The binder covers a broad surface of ScpB, a subunit of the bacterial SMC-Scp complex, where helices and loops present hydrophobic side chains among charged ones. It is a 65-residue minibinder that meets this surface with two helices and the long loop between them.

Target sequence: MVEEKKLTEVIETLLFVTPRSLTIQQLKDLVGTEPSTKELRQAVLQLNTEYELTGRVFRIEDVAGGFQMRTLPKVREWIRKVDAIKPFRLTPANLETLSIVAYKQPVTRAQIEFLRGVDSSSTLRTLLQRRLVRISGRAELPGRPTLYSTTKTFLEVFSLQSLKDLPTLAELDMEDESQDQLALPLMETEL

Starting binder sequence: MREAYRRLFDRAYREYRRAVDSAEDAVYPVNGRRRRDGAELPPSAQRVLKEIFRLVLLAILLYEQ

Folding the sequences together gives this model.
């Protein structure tokens, strides 16, 4: 009798060995039996239920338009002792530049520097080295400057499903926290 | 306005750093390849990060006028 592979075992195997999130389509292609999206999501739910019931220290999470296996927070201190070289950190300059790229992509360095008011070459190099930003082309401007955009790694690190999950202006309206907004004019006005 | 934006950004950044440095809900990809970048953004820091993104978006819109 040829063994039948369970969908859950195949999904677990793929997510365990793969360093990045796998999209539903990528999982469909790799599994080879062409499961439906509903079947894939049910298998993930079943795996996570089993992990919880058996006290595993990891779960499958929805990240960057796919699934990724991640550890539970409660084991973080042991992980930090063995494998952590640096905590997850971005400098203020890196975070500001990254945010500009996220909203204005595809964007040139000059455009970033205009908004920031300072040279951004080193921050862009750092973001490239960390794979949070990528070169996405060249602008149709004199000199044909490089265009920058975010990556799948950006979505994974910030636990976003897609760029659509970035905050919008409507989400700026948090009036319970407006006590420190003394000098700012209202942006919704006809300025 | 740039001065006010800078003050708000710097305050939000300090809150972000505090949340990241003290996060009790940090998670890690099971695959060891991602450990060179450290933990993923902890959920407790996401609220502060959204404020930083909103401030940057606000600044972008103000300077494109």
């Amino acid at each position: 009798m040829v063994e039948e592979k369970k969908l859950t075992e195949v999904i677990e195997t793929l997510l365990f060995v793969t360093p990045r999130s796998l999209t539903i389509q990528q999982l469909k292609d790799l599994v080879g039996t062409e499961p439906s999206t509903k079947e894939l999501r049910q298998a993930v739910l079943q795996l996570n239920t089993e992990y919880e019931l058996t006290g595993r220290v990891f779960r499958i999470e929805d990240v960057a338009g796919g699934f990724q296996m991640r550890t539970l927070p409660k084991v973080r201190e042991w992980i930090r002792k063995v494998d952590a070289i640096k905590p997850f950190r971005l400098t203020p300059a890196n975070l500001e530049t990254l945010s500009i790229v996220a909203y204005k992509q595809p964007v040139t360095r000059a455009q970033i520097e205009f908004l920031r008011g300072v040279d951004s070459s080193s921050t862009l190099r750092t973001l490239l080295q960390r794979r949070l930003v990528r070169i996405s082309g060249r602008a149709e401007l004199p000199g044909r400057p490089t265009l920058y955009s975010t990556t799948k790694t950006f979505l994974e690190v910030f636990s976003l499903q897609s760029l659509k999950d970035l905050p919008t202006l409507a989400e700026l309206d948090m009036e319970d926290e407006s006590q420190d907004q003394l000098a700012l004019p209202l942006m919704e006005t006809e300025l | 306005m740039r001065e006010a934006y800078r003050r708000l950004f710097d305050r939000a950044y300090r809150e972000y750093r505090r949340a990241v440095d003290s996060a009790e809900d940090a998670v890690y990809p099971v695959n060891g390849r991602r450990r060179r970048d450290g933990a993923e953004l902890p959920p407790s820091a996401q609220r502060v990060l959204k404020e930083i993104f909103r401030l940057v978006l606000l600044a972008i819109l103000l300077y494109e006028q």

All structures and binding outcomes here are computed predictions, not measurements. Each mutant is made from the running best, initially the starting binder.

## Mutant 1: Leu8→Val and Tyr16→Trp

Leu8→Val with Tyr16→Trp renders the binder neither more nor less potent in predicted binding. Both sit in the first helix, where position 8 has no lasting target contact with either side chain. Tryptophan rests against target Leu95 as tyrosine does, so the larger ring appears to add little.

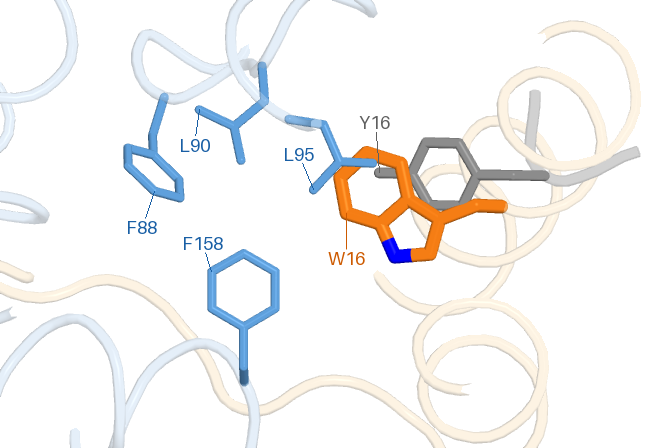
Tyr16→Trp near target Phe88, Leu90, Leu95 and Phe158, with the old side chain gray, the new one orange and target residues blue. Dashes in these pictures mark polar contacts in a single prediction; the text follows the consensus of the predictions, so the two can differ.

## Mutant 2: Arg2→Trp

Introducing Arg2→Trp keeps predicted affinity about level. Near the binder's N-terminus, arginine hydrogen-bonds to the backbone of target Leu115, whereas tryptophan finds no stable partner. That bond seems dispensable.

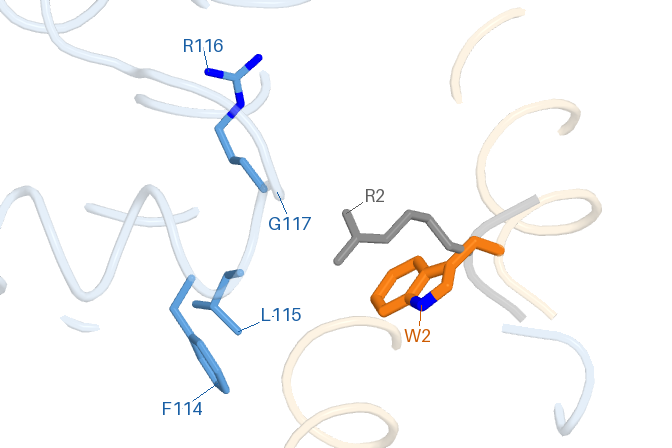
Arg2→Trp beside target Phe114, Leu115, Arg116 and Gly117.

## Mutant 3: Glu24→Asp

If Glu24→Asp is introduced, binding is expected to stay about the same. This loop residue hydrogen-bonds to target Arg76 through its backbone, and the shorter aspartate preserves both that bond and the negative charge.

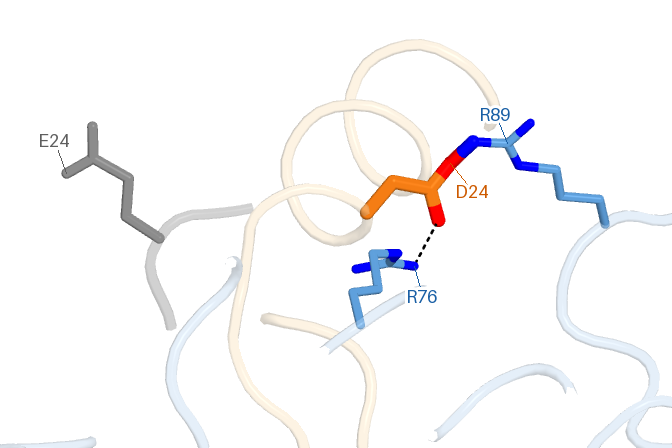
Glu24→Asp near target Arg76 and Arg89, with the old binder laid onto the new pose.

## Mutant 4: Tyr13→Ala and Phe53→Met

Together, Tyr13→Ala and Phe53→Met leave modelled affinity essentially as it is. In the first helix, alanine still touches target Pro92 but gives up tyrosine's packing against Thr91 and Leu95 and its hydrogen bond to the Leu90 backbone. In the second, methionine keeps target Tyr103, Leu166 and Pro167 while losing Ser99, Phe154 and Phe158. New hydrogen bonds from the binder's loop may compensate, but the contacts do not clearly explain this tolerance.

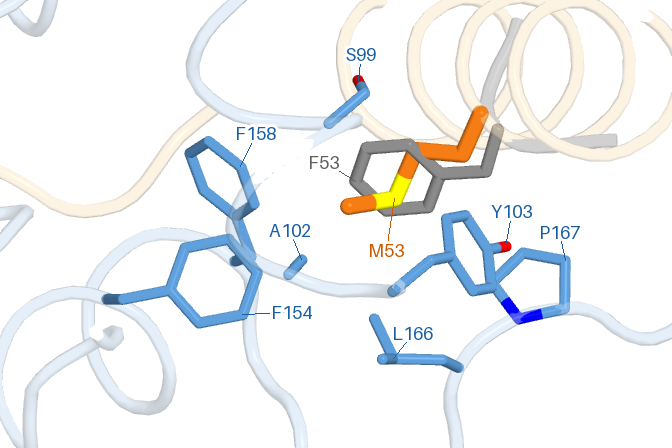
Phe53→Met among target Ser99, Tyr103, Phe154, Phe158, Leu166 and Pro167.

## Mutant 5: Glu40→Val

The predicted effect of Glu40→Val is favorable for binding. The loop glutamate packs against target Arg70, forms a salt bridge with it and hydrogen-bonds to the backbone of target Val157. Valine retains only the packing, while binder Asn31 moves its hydrogen bond from the backbone of target Val17 to that of Phe16. Possibly the glutamate's polar contacts do not repay the cost of stripping water from its charge, or the branched valine steadies the loop. This mutant becomes the running best.

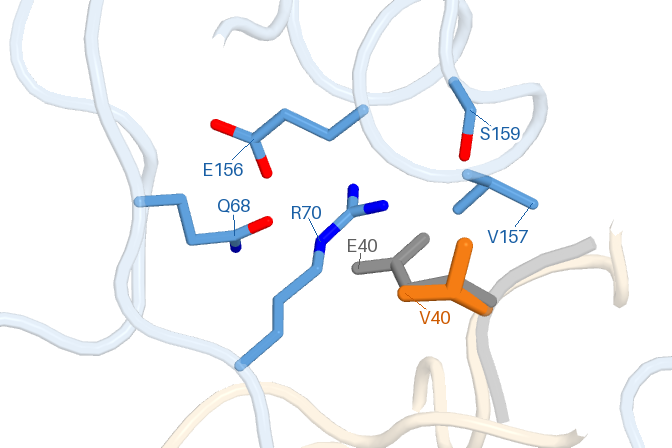
Glu40→Val with target Gln68, Arg70, Glu156, Val157 and Ser159.

## Mutant 6: Tyr13→Val and Gln65→Ile

Tyr13→Val with Gln65→Ile is predicted to make the binder less potent. Valine reaches target Pro92 and Leu95 but loses Thr91 and the hydrogen bond to the Leu90 backbone, and binder Ile52 also parts from target Leu95. Terminal position 65 has no regular partner before or after. Because alanine at position 13 is tolerated in mutant 4, loss of the tyrosine is an incomplete explanation, and neither mutation can be singled out.

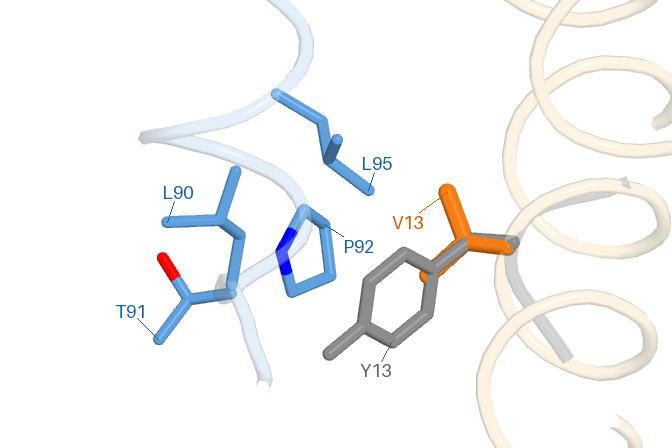
Tyr13→Val beside target Leu90, Thr91, Pro92 and Leu95.

## Mutant 7: Ala4→Leu

Introducing Ala4→Leu maintains computed affinity. Neither residue engages the target steadily from this first-helix position, so the added hydrophobic bulk apparently goes unused.

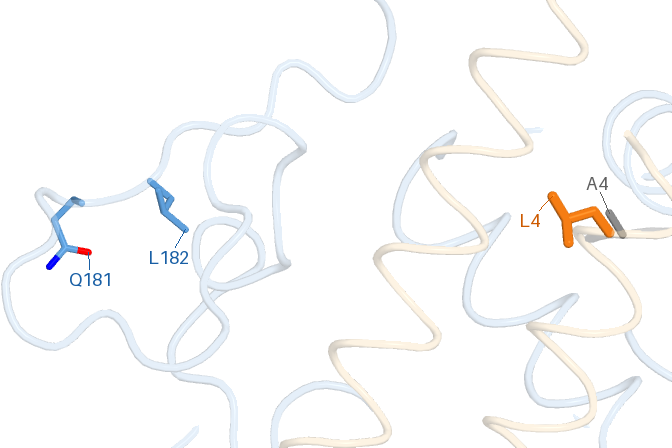
Ala4→Leu with target Gln181 and Leu182.

## Mutant 8: Glu64→Asp and Gln65→Ser

If Glu64→Asp and Gln65→Ser are introduced, predicted binding hardly changes. At the end of the second helix, aspartate preserves the salt bridge to target Lys104, suggesting that either acid serves, and also touches target Leu115. Position 65 remains unengaged, while binder Ile60 and Tyr63 lose their packing against target Ile100 and Leu115, respectively.

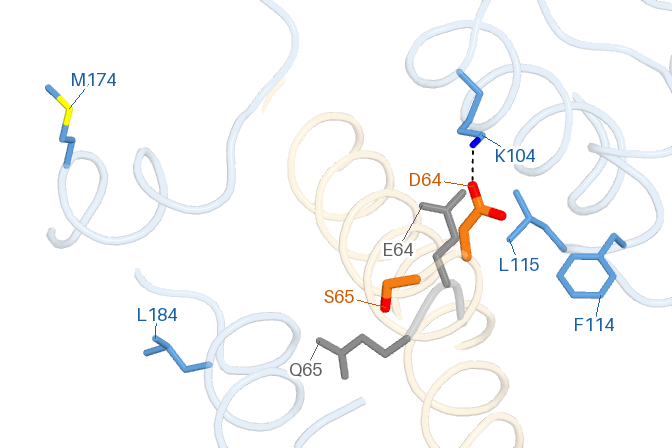
Glu64→Asp and Gln65→Ser near target Lys104, Phe114 and Leu115.

## Mutant 9: Glu24→Trp

Glu24→Trp weakens predicted affinity. The loop's backbone hydrogen bond from this position to target Arg76 gives way to packing against target Arg80, Ile85 and Pro87, and the binder shifts. Binder Tyr28 loses its packing against target Arg76 and its hydrogen bond to Arg80. Since aspartate is tolerated here, the likely problem is that accommodating the bulky ring disturbs neighboring loop contacts.

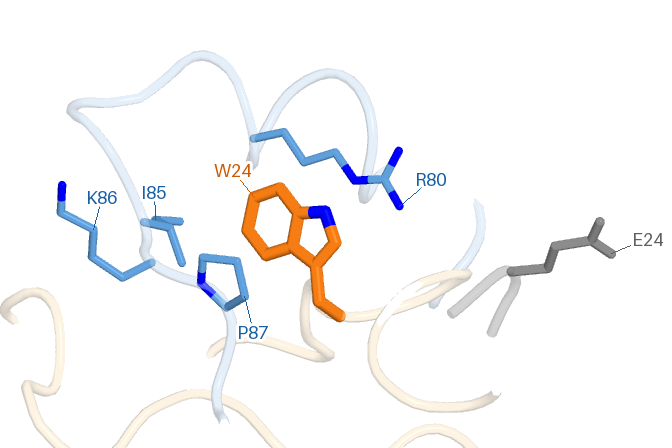
Glu24→Trp near target Arg80, Ile85, Lys86 and Pro87, with the old binder laid onto the new pose.

## Mutant 10: Ser22→Pro

The modelled effect of Ser22→Pro is unfavorable for binding. Neither residue holds a target contact, so the contacts offer no explanation. Proline lacks an amide hydrogen and restricts the backbone, and it may distort the end of the first helix where the loop begins.

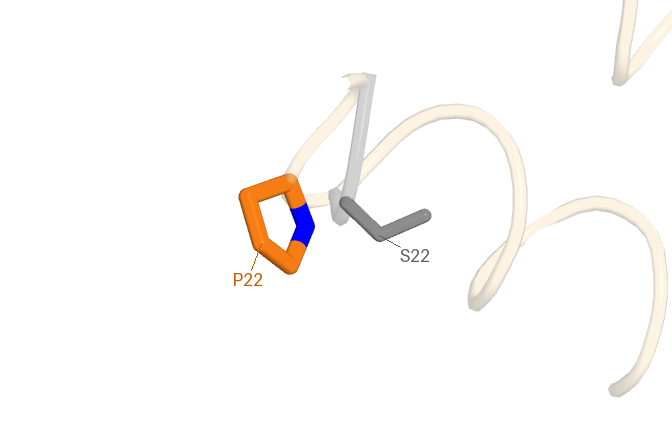
Ser22→Pro, with no target residue close enough to be drawn.

## Mutant 11: Ala12→Leu and Tyr63→Ala

Ala12→Leu with Tyr63→Ala renders the binder more potent in predicted binding. Position 12, in the first helix, makes no persistent target contact in either form. In the second helix, tyrosine lies against target Phe114 and Leu115, whereas alanine only grazes Leu115. Binder Arg34 also gains a salt bridge to target Asp83. Leucine might improve the binder's internal packing and alanine might stabilize its helix, but their contributions cannot be separated. Both join Glu40→Val in the running best.

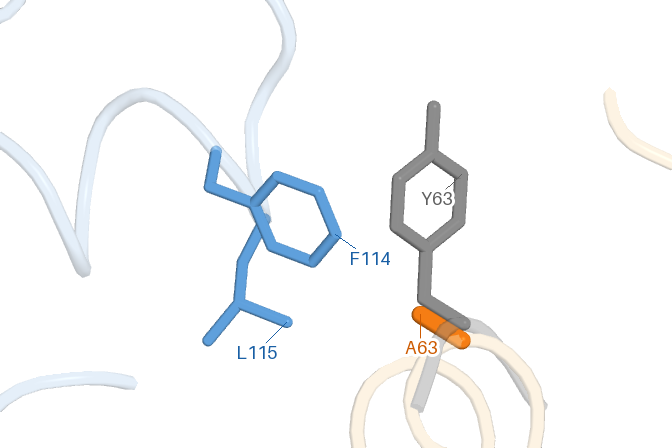
Tyr63→Ala beside target Phe114 and Leu115.

## Mutant 12: Ala59→Phe

Introducing Ala59→Phe keeps expected affinity much the same. Alanine has no steady target contact from this second-helix site, and phenylalanine merely brushes target Leu115, probably burying too little surface to matter. The salt bridge from binder Arg34 to target Asp83 disappears without evident cost.

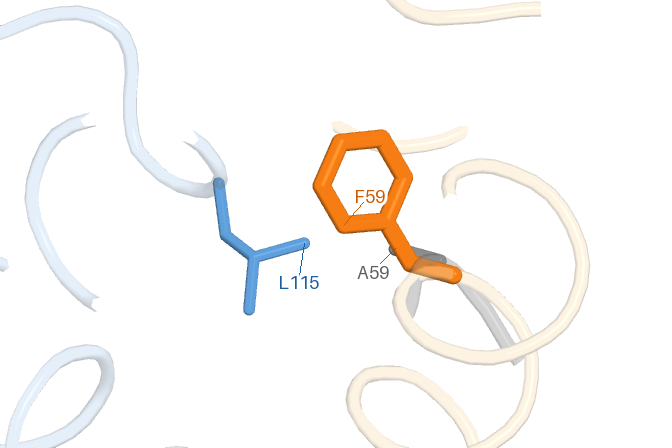
Ala59→Phe near target Leu115.

## Mutant 13: Arg17→Glu and Leu61→Ile

If Arg17→Glu and Leu61→Ile are introduced, binding is predicted to remain about level. In the first helix, glutamate replaces a like-charge encounter with target Arg89 by a salt bridge. In the second, isoleucine keeps leucine's contact with target Leu169. The better charge pairing may be screened by water, or offset by the lost links from binder Asn31 and Arg34 to target Phe16 and Asp83.

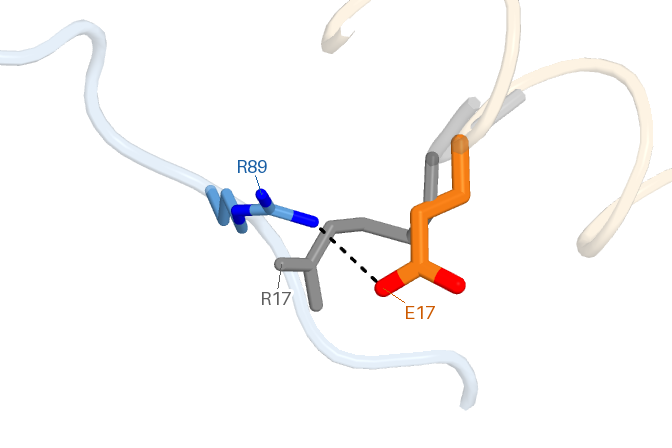
Arg17→Glu beside target Arg89.

## Mutant 14: Phe53→Tyr and Leu57→Ser

Together, Phe53→Tyr and Leu57→Ser weaken predicted affinity sharply. Both face a largely hydrophobic target patch from the second helix. Tyrosine keeps most of phenylalanine's partners but loses target Phe158, while serine keeps target Tyr103 and loses Thr168 and Leu169. Placing hydroxyl groups here while removing leucine's bulk probably costs more than a new salt bridge from binder Arg54 to target Glu175 returns. Neither mutation is tested alone.

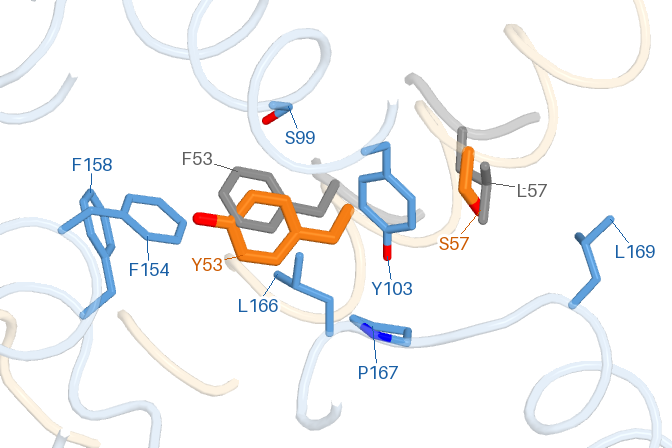
Phe53→Tyr and Leu57→Ser among target Tyr103, Phe154, Phe158, Leu166, Pro167 and Leu169.

## Mutant 15: Leu49→Val

The computed effect of Leu49→Val is favorable for binding. From the second helix, leucine touches target Leu95 and Phe158, while valine touches only Phe158. Binder Tyr16 gains a hydrogen bond to the backbone of target Leu90, suggesting that the smaller side chain lets the first helix settle more favorably. The mutation is carried forward.

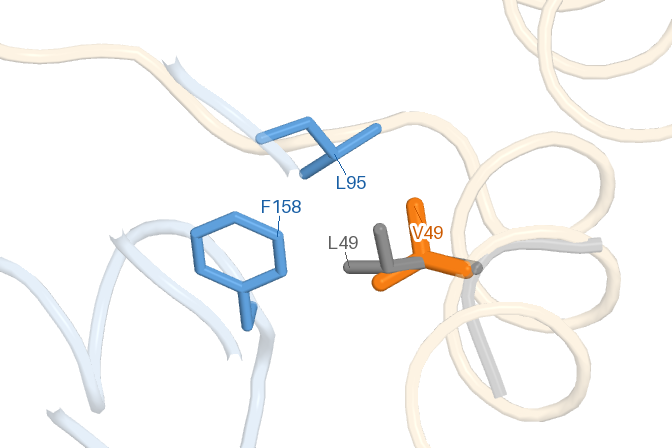
Leu49→Val with target Leu95 and Phe158.

## The best design

The best design overall combines Ala12→Leu, Glu40→Val, Leu49→Val and Tyr63→Ala. Its predicted binding is far better than that of the starting binder, and its interface is modelled with confidence.

Final binder sequence: MREAYRRLFDRLYREYRRAVDSAEDAVYPVNGRRRRDGAVLPPSAQRVVKEIFRLVLLAILLAEQ

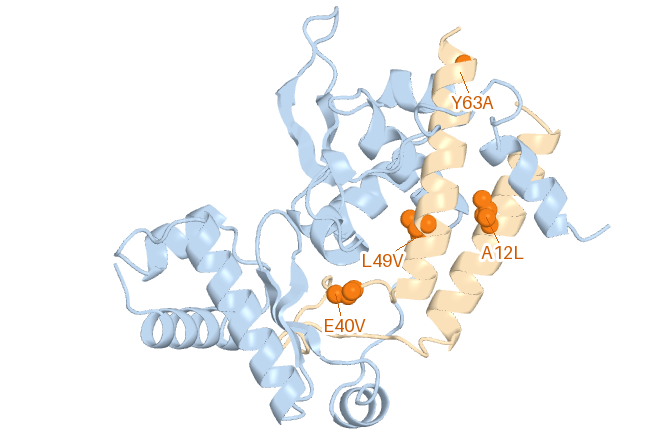
The final complex, with the target pale blue, the binder pale orange and side chains that differ from the start as orange spheres.

## What the target wants from a binder

The predictions favor hydrophobic side chains at binder positions 53 and 57, facing the target patch around Tyr103, Phe154, Phe158 and Leu169. Phenylalanine and leucine fill these sites, and methionine at 53 is tolerated in one paired mutant. Compact valine is preferred to leucine at 49 and to glutamate at 40, and leucine at 12 is favored together with alanine at 63.

In the modelled loop, binder Tyr28, Val30 and Leu41 pair their backbones with target Thr71, Met69 and Val157 while their side chains pack nearby, although substitutions there are untested. Aromatic binder residues 9, 13 and 16 cover target Pro92 and Leu95. Either acid suits binder position 24, as well as position 64 opposite target Lys104.

The predictions argue against polar residues at binder positions 53 and 57 together, tryptophan at 24, proline at 22, and valine at 13 combined with isoleucine at 65. Extra bulk at 4 or 59 brings no predicted gain, and an added salt bridge does not guarantee one.